Engineer: The target is a winged helix-turn-helix domain-containing protein from Nocardioidaceae, and what we have may be one domain of it. Target sequence: PPPVPAPAPPARVGAGAAVEPDPSGVIWQGDIAYAGPLVVDARAGSVLLSGRRVALPAEELDLLVALLRTGRRVRSRADLVLAMRGEGATSHFVNEADKRVVDQHVESLQQHLGDDPANPRLVETVRGVGFRMAVRPA
The starting binder is a 67-residue minibinder: GASAAALSAEIREELEAMRMFRRIMRKAMRQTSSPRKRRALRAFFRRFQRAFLRRLLELLRALRRAQ

Backbone model:
């Protein structure tokens, strides 16, 4: 289905104007994300795409979850490196080799999801910036 | 075309995917107390269930033709 419109933004009355929250079709309930054809149990590592089970290596699952938590925003390669390291990381510096590893994981993730790089329906590369969920209702 | 064995394997996969989907739905419902949010979640998952049913019926029809 089309993404449910973001909840009505707070009325302009008295509240600071919030940027309209637009989940880009990604909705979280606890550890469960659902977006268009995609349903993910982040804790169990279970992925369904258009009703079919998809097995992902741990790194690709972590990447997918990081992108799902961002919603429609683009995540830079550096941000994704940091997100995949988590809070236990010993370094916050991100070099070009780290970024290339993220690129490799995104490419592999796209392949496992059956995403067409020329016409992506799930994970979009934003050239020069990073990656984002591009999930659309079927 | 597709063999009866291949189609039977696809049907088993659809059933397993449906079991996984139901397990995920139950977890999501346990984590949601708001009646409004629960109704919205059920509506979303009902759409997913219709997709499962449609694909299962297509496979069953194909299996009958392959036999």
């Amino acid at each position: 289905p089309p993404p449910v419109p973001a909840p009505a933004p707070p009325a302009r009355v008295g509240a600071g104007a919030a940027v309209e929250p637009d989940p880009s079709g990604v909705i979280w309930q606890g550890d469960i994300a659902y977006a268009g054809p995609l349903v993910v149990d982040a804790r169990a590592g279970s992925v369904l795409l258009s009703g079919r089970r998809v097995a992902l290596p741990a790194e690709e699952l972590d990447l997918l979850v990081a992108l799902l938590r961002t919603g429609r925003r683009v995540r830079s390669r550096a941000d994704l490196v940091l997100a995949m390291r988590g809070e236990g990381a010993t370094s916050h510096f991100v070099n070009e080799a780290d970024k290339r590893v993220v690129d490799q994981h995104v490419e592999s993730l796209q392949q496992h999801l059956g995403d067409d790089p020329a016409n992506p329906r799930l994970v979009e590369t934003v050239r020069g910036v990073g990656f984002r969920m591009a999930v659309r209702p079927a | 075309g597709a063999s009866a064995a291949a189609l039977s394997a696809e049907i088993r996969e659809e059933l397993e995917a449906m079991r996984m989907f139901r397990r995920i739905m139950r977890k999501a419902m346990r984590q949601t107390s708001s009646p409004r949010k629960r109704r919205a979640l059920r509506a979303f998952f009902r759409r997913f269930q219709r997709a499962f049913l449609r694909r299962l019926l297509e496979l069953l029809r194909a299996l009958r033709r392959a036999q």
What does the site look like?

Analyst: It is a patch of strands and loops on the target. Ile32, Tyr34, Val39 and Leu48 give it a greasy, partly aromatic surface, Asp41 adds a negative charge, and Arg52 and Arg53 make one edge positive. The binder lays two helices across it. On helix 1, Glu10 and Glu13 pair with target Arg52 and Arg53, Ile24 sits on Ile32 and Val39, and Lys27 pairs with Asp41. Helix 2 brings Leu41, Phe44, Phe45 and Phe48 to Tyr34, Val39 and their neighbors. Every structure and every binding outcome here is computed; none is measured.

Engineer: The first variant makes two helix 2 edits, Leu41Ile and Phe48Met. How does it fare?

Analyst: Predicted binding is sharply reduced, so the parent stays. In the parent, Leu41 covers target Gln29 and Tyr34, while Phe48 covers Pro37 and Val39. The variant has no reliable modelled pose, so its new contacts can't be read. Losing an aromatic ring over Val39 may matter, but the edits aren't separated.

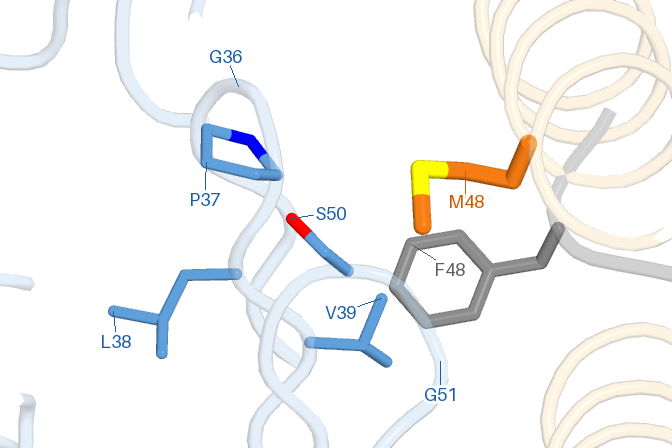
Close-up of Phe48Met, with the old side chain in gray, the new one in orange and target residues including Pro37, Val39 and Gly51 in blue. Dashes in these pictures mark polar contacts in a single prediction; the text counts only contacts that most of the models share.

Engineer: Next, on the same parent, Phe21Ile in helix 1 and Arg55Glu in helix 2?

Analyst: This variant scores far below the parent and is dropped. Binder Phe21 rests on target Leu48, and the Arg55 side chain hydrogen-bonds to the backbone of Ser50. Again the model settles on no dependable pose. A glutamate near target Arg52 might look attractive, so charge alone doesn't explain the result.

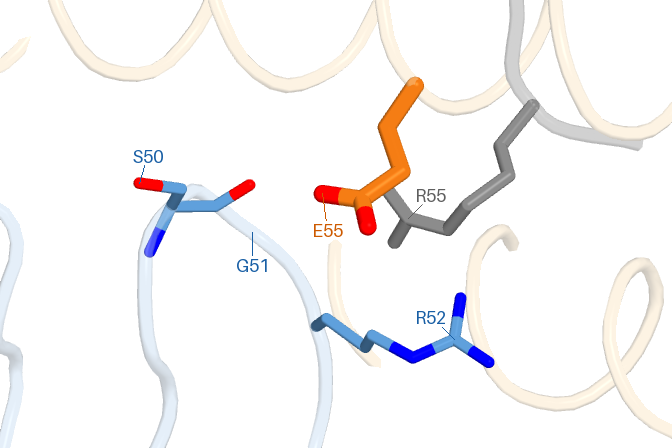
Close-up of Arg55Glu beside target residues Ser50, Gly51 and Arg52.

Engineer: Then Ala17Leu in helix 1 with Phe52Leu in helix 2?

Analyst: Predicted affinity decreases greatly, and the parent is kept. Ala17 only grazes target Leu48, Gly51, Arg52 and Arg53; Phe52 lies against Gly51. The variant's placement is too uncertain to interpret. Leucine may be too bulky at 17, though the pair can't show which edit does the harm.

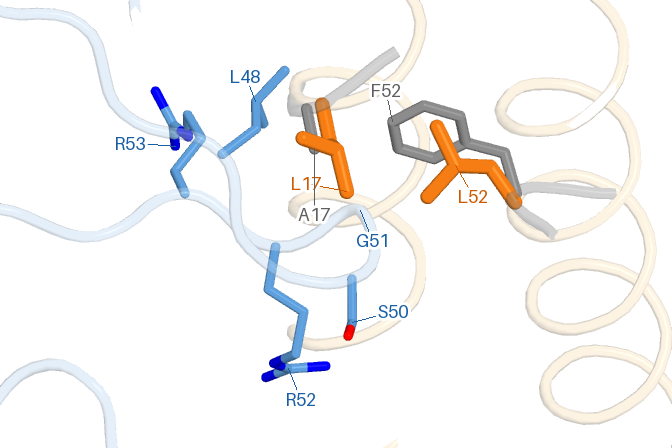
Close-up of Ala17Leu and Phe52Leu, the variant laid onto the earlier pose, with target Leu48, Ser50, Gly51, Arg52 and Arg53.

Engineer: What about a single edit near the end of helix 1, Gln31Thr?

Analyst: Predicted binding is strongly reduced, and here one edit carries the whole effect. The parent's Gln31 side chain hydrogen-bonds to the backbone of target Asp31. Threonine is still polar but shorter, so it probably can't make the same contact. No trustworthy pose is available to check that.

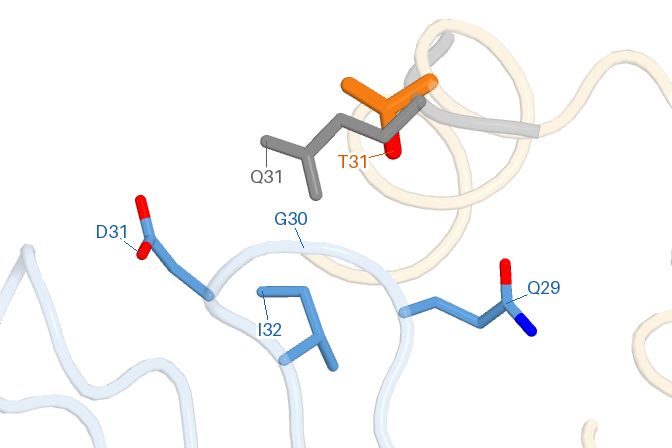
Close-up of Gln31Thr, the variant laid onto the earlier pose, near target Gln29, Gly30, Asp31 and Ile32.

Engineer: And Gln31Asn, combined with Phe45Arg in helix 2?

Analyst: It scores far below the parent, which remains in place. Asparagine keeps glutamine's amide on a shorter side chain, while arginine replaces a ring that packs against target Tyr34. Either change could hurt, and without a confident pose they can't be told apart.

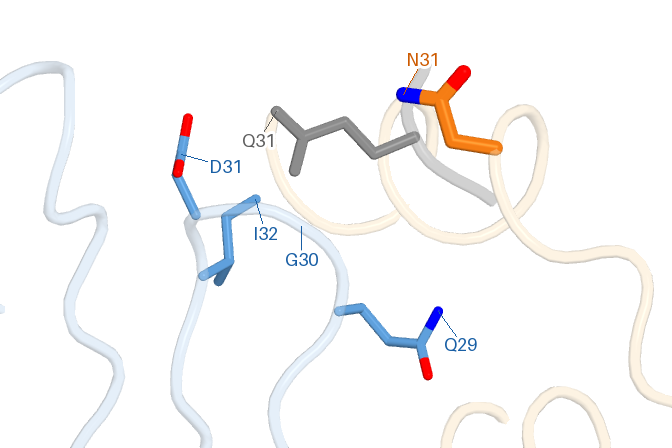
Close-up of Gln31Asn near target Gln29, Gly30, Asp31 and Ile32.

Engineer: Now Ala28Leu in helix 1 and Phe44Ile in helix 2.

Analyst: Predicted affinity again drops steeply, so neither edit is carried forward. Small Ala28 sits against target Ile32, and Phe44 covers Tyr34 and Val39. The variant yields no firm pose. Crowding at 28 or the lost ring at 44 could be responsible.

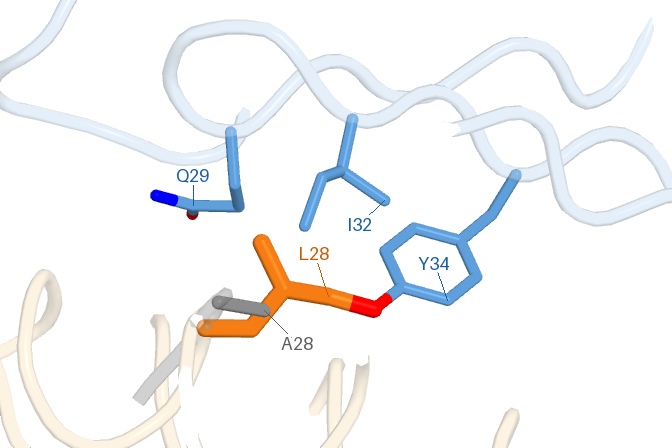
Close-up of Ala28Leu with target residues Gln29, Ile32 and Tyr34.

Engineer: Does Ala28Met, on its own, say more about that position?

Analyst: Predicted binding is reduced, though less severely than in the previous variant, and the parent holds. With only one edit, the loss belongs to position 28. Methionine is greasy enough for target Ile32, so size is the likelier problem, although the uncertain pose leaves that unconfirmed.

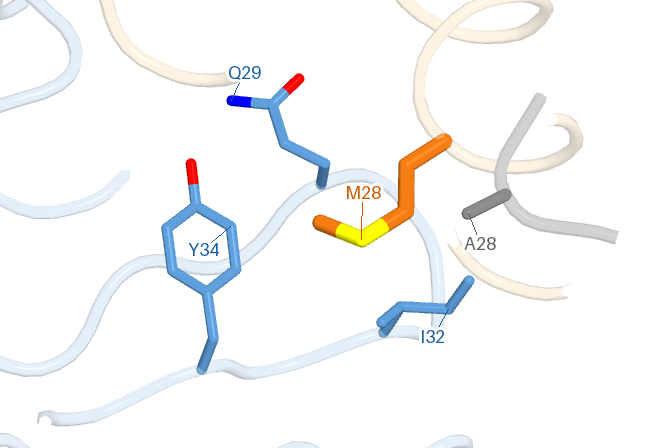
Close-up of Ala28Met with target residues Gln29, Ile32 and Tyr34.

Engineer: The next variant has three edits: Glu14Gln in helix 1, plus Phe44Trp and Phe45His in helix 2.

Analyst: Predicted binding is improved, and all three edits pass into the new parent. Gln14 merely grazes target Gly51, as Glu14 did. Trp44 still covers Tyr34 but gives up Val39, while His45 now hydrogen-bonds to Tyr34. That added polar contact may help, but the gain belongs to the set.

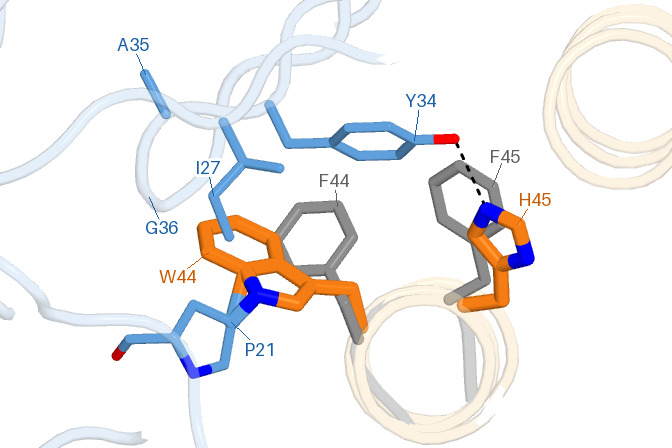
Close-up of Phe44Trp and Phe45His, the old binder laid onto the new pose, with target Pro21, Ile27, Tyr34, Ala35 and Gly36.

Engineer: On this new parent, try Phe21Leu and Ala28Leu in helix 1 with Thr32Val in the loop.

Analyst: The variant scores below its parent and is set aside. Leu21 keeps its place on target Leu48, and Leu28 packs more fully on Gln29, Ile32 and Tyr34. Val32 still touches Gln29 but can't keep Thr32's side-chain hydrogen bond to it. The pose also shifts, costing His45 its bond to Tyr34. Those polar losses may outweigh the extra greasy contact.

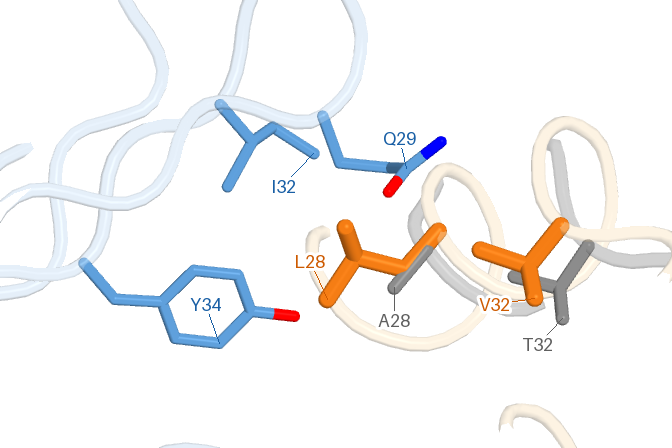
Close-up of Ala28Leu and Thr32Val, the old binder laid onto the new pose, with target Gln29, Ile32 and Tyr34.

Engineer: Phe48Met returns, this time alone.

Analyst: Predicted affinity decreases sharply, and the parent is unchanged. This isolates the edit: swapping Phe48, which lies on target Val39, is enough to do the damage. Methionine is also hydrophobic, so the flat aromatic ring itself may be what counts. No clear pose shows what replaces it.

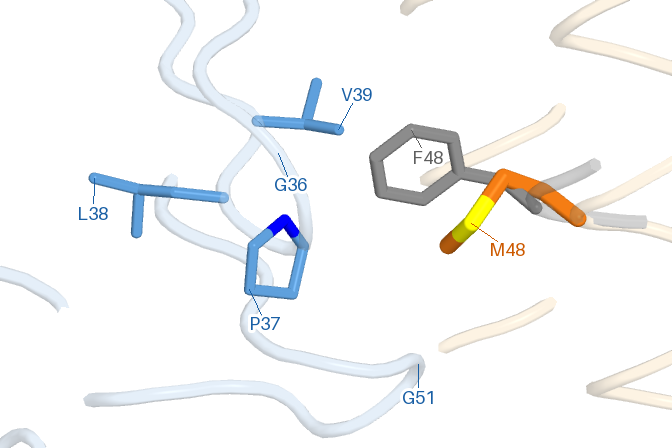
Close-up of Phe48Met with target Gly36, Pro37, Leu38, Val39 and Gly51.

Engineer: Three edits next: Ile24Glu in helix 1, with Leu41Gln and Phe52Thr in helix 2.

Analyst: Predicted binding is greatly reduced, so the parent stays. Ile24 packs on target Ile32 and Val39, Leu41 on Gln29 and Tyr34, and Phe52 on Gly51. All three become more polar, which poorly suits the greasy contacts, above all a charged Glu24. The model offers no secure pose and no way to divide the blame.

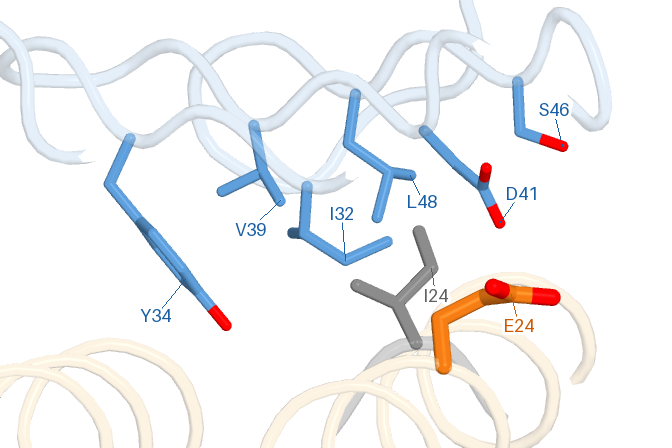
Close-up of Ile24Glu, the variant laid onto the earlier pose, with target residues including Ile32, Val39, Asp41 and Leu48.

Engineer: And Gln31Met in helix 1 with Phe48Ile and Phe52Arg in helix 2?

Analyst: It scores far below the parent and goes no further. Residue 31's backbone hydrogen-bonds to target Gln29 in this parent, while its side chain region packs on Gly30. Phe48 covers Val39, and Phe52 meets Gly51. Losing the ring at 48 again is a plausible cause, but the variant has three edits and no dependable pose.

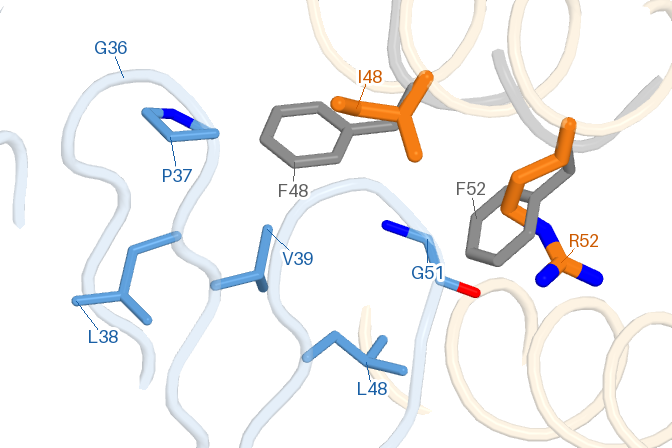
Close-up of Phe48Ile and Phe52Arg, the variant laid onto the earlier pose, with target residues including Val39, Leu48 and Gly51.

Engineer: A single helix 1 edit now, Met25Arg.

Analyst: Predicted affinity increases greatly, and Arg25 joins the parent. Neither Met25 nor Arg25 has a steady target contact, so direct contact doesn't explain the gain. The pose shifts: the Gln14 side chain gains a hydrogen bond to the backbone of target Gly51, and Lys27 packs on Ile32, but Glu13 loses its salt bridge with Arg53. A charged residue may simply suit a position off the interface better than a greasy one.

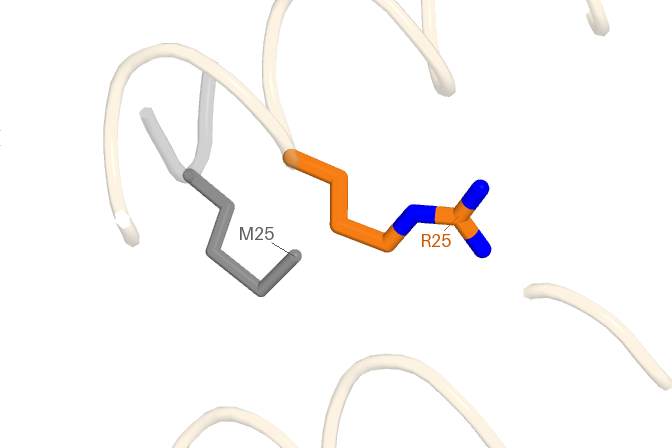
Close-up of Met25Arg, with no target residue close enough to be drawn.

Engineer: From that parent, Ala51Val and Phe52Leu, neighbors in helix 2.

Analyst: Predicted binding is improved, and both edits are kept. Val51 now packs on target Ser50, which Ala51 barely reached. Leu52 stays on Gly51 but loses Phe52's contact with Leu48. Elsewhere, Glu13 regains its salt bridge with Arg53. The fuller side chain at 51 may help, though the edits are tested only together.

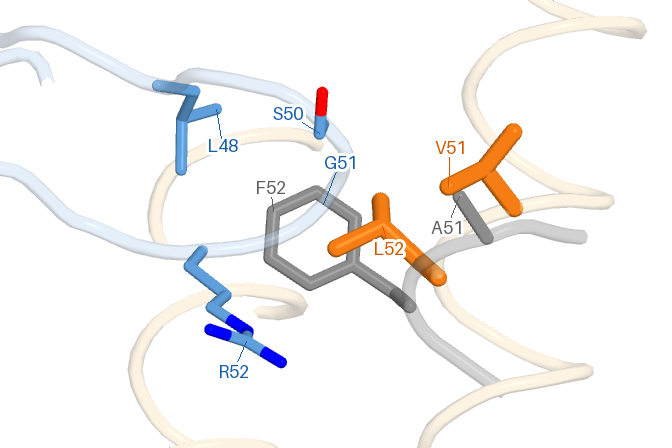
Close-up of Ala51Val and Phe52Leu with target Leu48, Ser50, Gly51 and Arg52.

Engineer: What does His45Leu do by itself?

Analyst: Predicted affinity decreases, so His45 remains. Histidine both packs on target Tyr34 and hydrogen-bonds to it; Leu45 hardly reaches it. Leucine can't form that side-chain hydrogen bond, which likely contributes. Contacts from binder Gln31 to Gln29 and from Lys37 to the backbone of Trp28 vanish too.

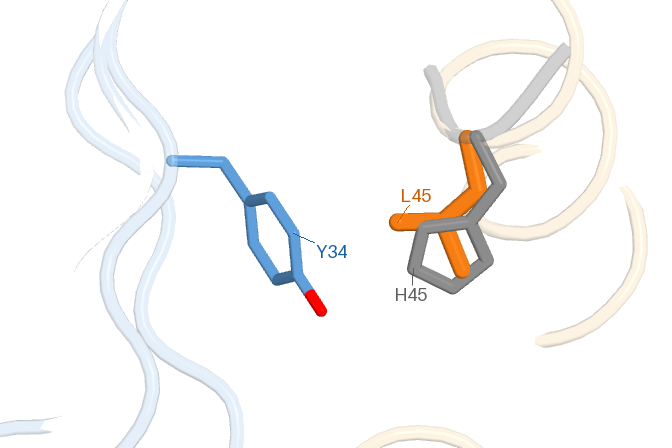
Close-up of His45Leu beside target Tyr34.

Engineer: Then Leu41Ile with Arg55Tyr, both in helix 2.

Analyst: The variant scores below the parent, which is retained. Ile41 keeps Leu41's contacts with target Gln29 and Tyr34. Tyr55 leaves Arg52, a neighbor of like charge, for Pro7, Ala8, Pro9 and Pro10. The pose shifts, and hydrogen bonds from Gln14 to Gly51 and from Thr32 to Gln29 disappear. Those losses may outweigh the new contacts.

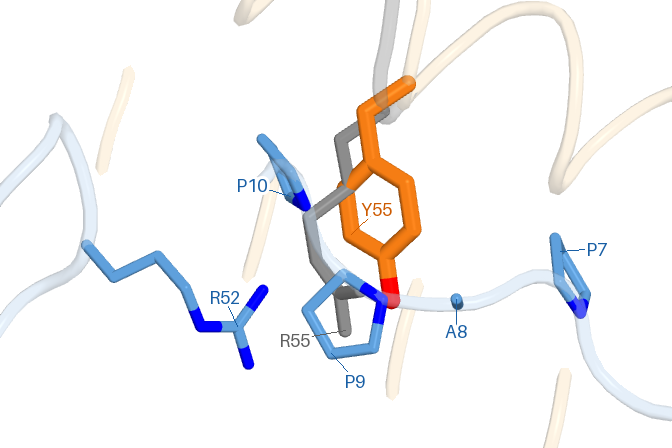
Close-up of Arg55Tyr, the old binder laid onto the new pose, with target Pro7, Ala8, Pro9, Pro10 and Arg52.

Engineer: Glu13Asn and Gln14Asp, side by side in helix 1?

Analyst: Predicted binding is reduced, and the parent stands. Asn13 swaps a salt bridge with target Arg53 for a hydrogen bond to that residue's backbone. Asp14 loses Gln14's bond to the Gly51 backbone and only skims Gly51 and Arg52. Giving up the charge pairing at 13 probably hurts, but the edits are not separated.

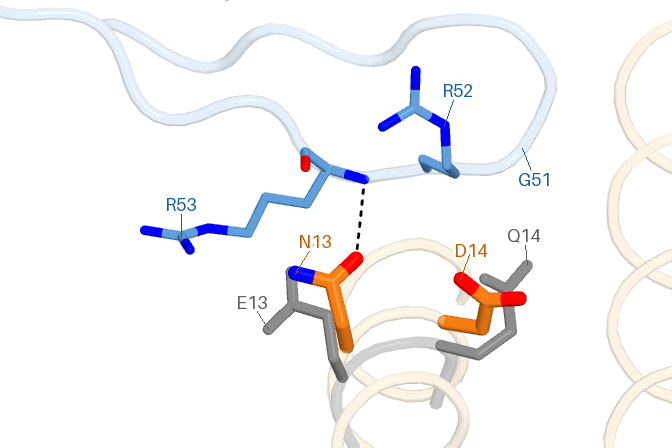
Close-up of Glu13Asn and Gln14Asp with target Gly51, Arg52 and Arg53.

Engineer: And Glu13Met with Ala17Leu, also in helix 1?

Analyst: Predicted affinity falls dramatically, so the parent is kept. Met13 has no charge to pair with target Arg53 and finds no steady contact. Leu17 packs on Leu48, Gly51, Arg52 and Arg53, yet Gln14's bond to Gly51 and Glu16's packing on Arg53 are lost. More greasy contact evidently doesn't compensate, whichever edit costs more.

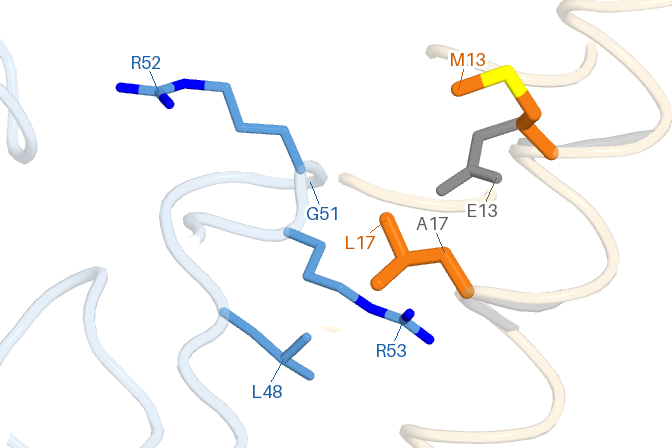
Close-up of Glu13Met and Ala17Leu, the old binder laid onto the new pose, with target Leu48, Gly51, Arg52 and Arg53.

Engineer: Which design stands as the overall best?

Analyst: The parent carrying Glu14Gln, Met25Arg, Phe44Trp, Phe45His, Ala51Val and Phe52Leu. Its predicted binding is far above the starting design's, with a confident modelled interface. Its sequence: GASAAALSAEIREQLEAMRMFRRIRRKAMRQTSSPRKRRALRAWHRRFQRVLLRRLLELLRALRRAQ

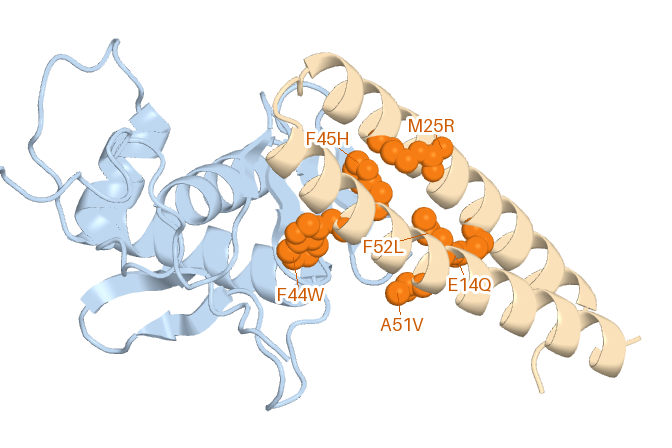
The whole complex, target in pale blue and binder in pale orange, with side chains that differ from the start as orange spheres.

Engineer: So what does this target want from a binder?

Analyst: The predictions most clearly favor an aromatic Phe48 over target Val39, since methionine alone fails there. They also favor Gln31 over threonine near Gln29 to Asp31, small Ala28 against Ile32, and His45 over leucine at Tyr34. Arg25 helps without touching the target, for reasons the contacts leave open.

Other lessons are less certain because the edits came together. Glu13 looks valuable opposite Arg53, and Gln14 beside Gly51. Ile24 and Leu41 suit the greasy center, where polar replacements are best avoided. Trp44 works alongside His45, and Val51 with Leu52. Keeping Ala17 small and Thr32 able to hydrogen-bond seems prudent, as does keeping Arg55, despite its like-charged neighbor Arg52. Above all, the predictions caution against adding bulk or greasy contact at the expense of well-placed polar ones.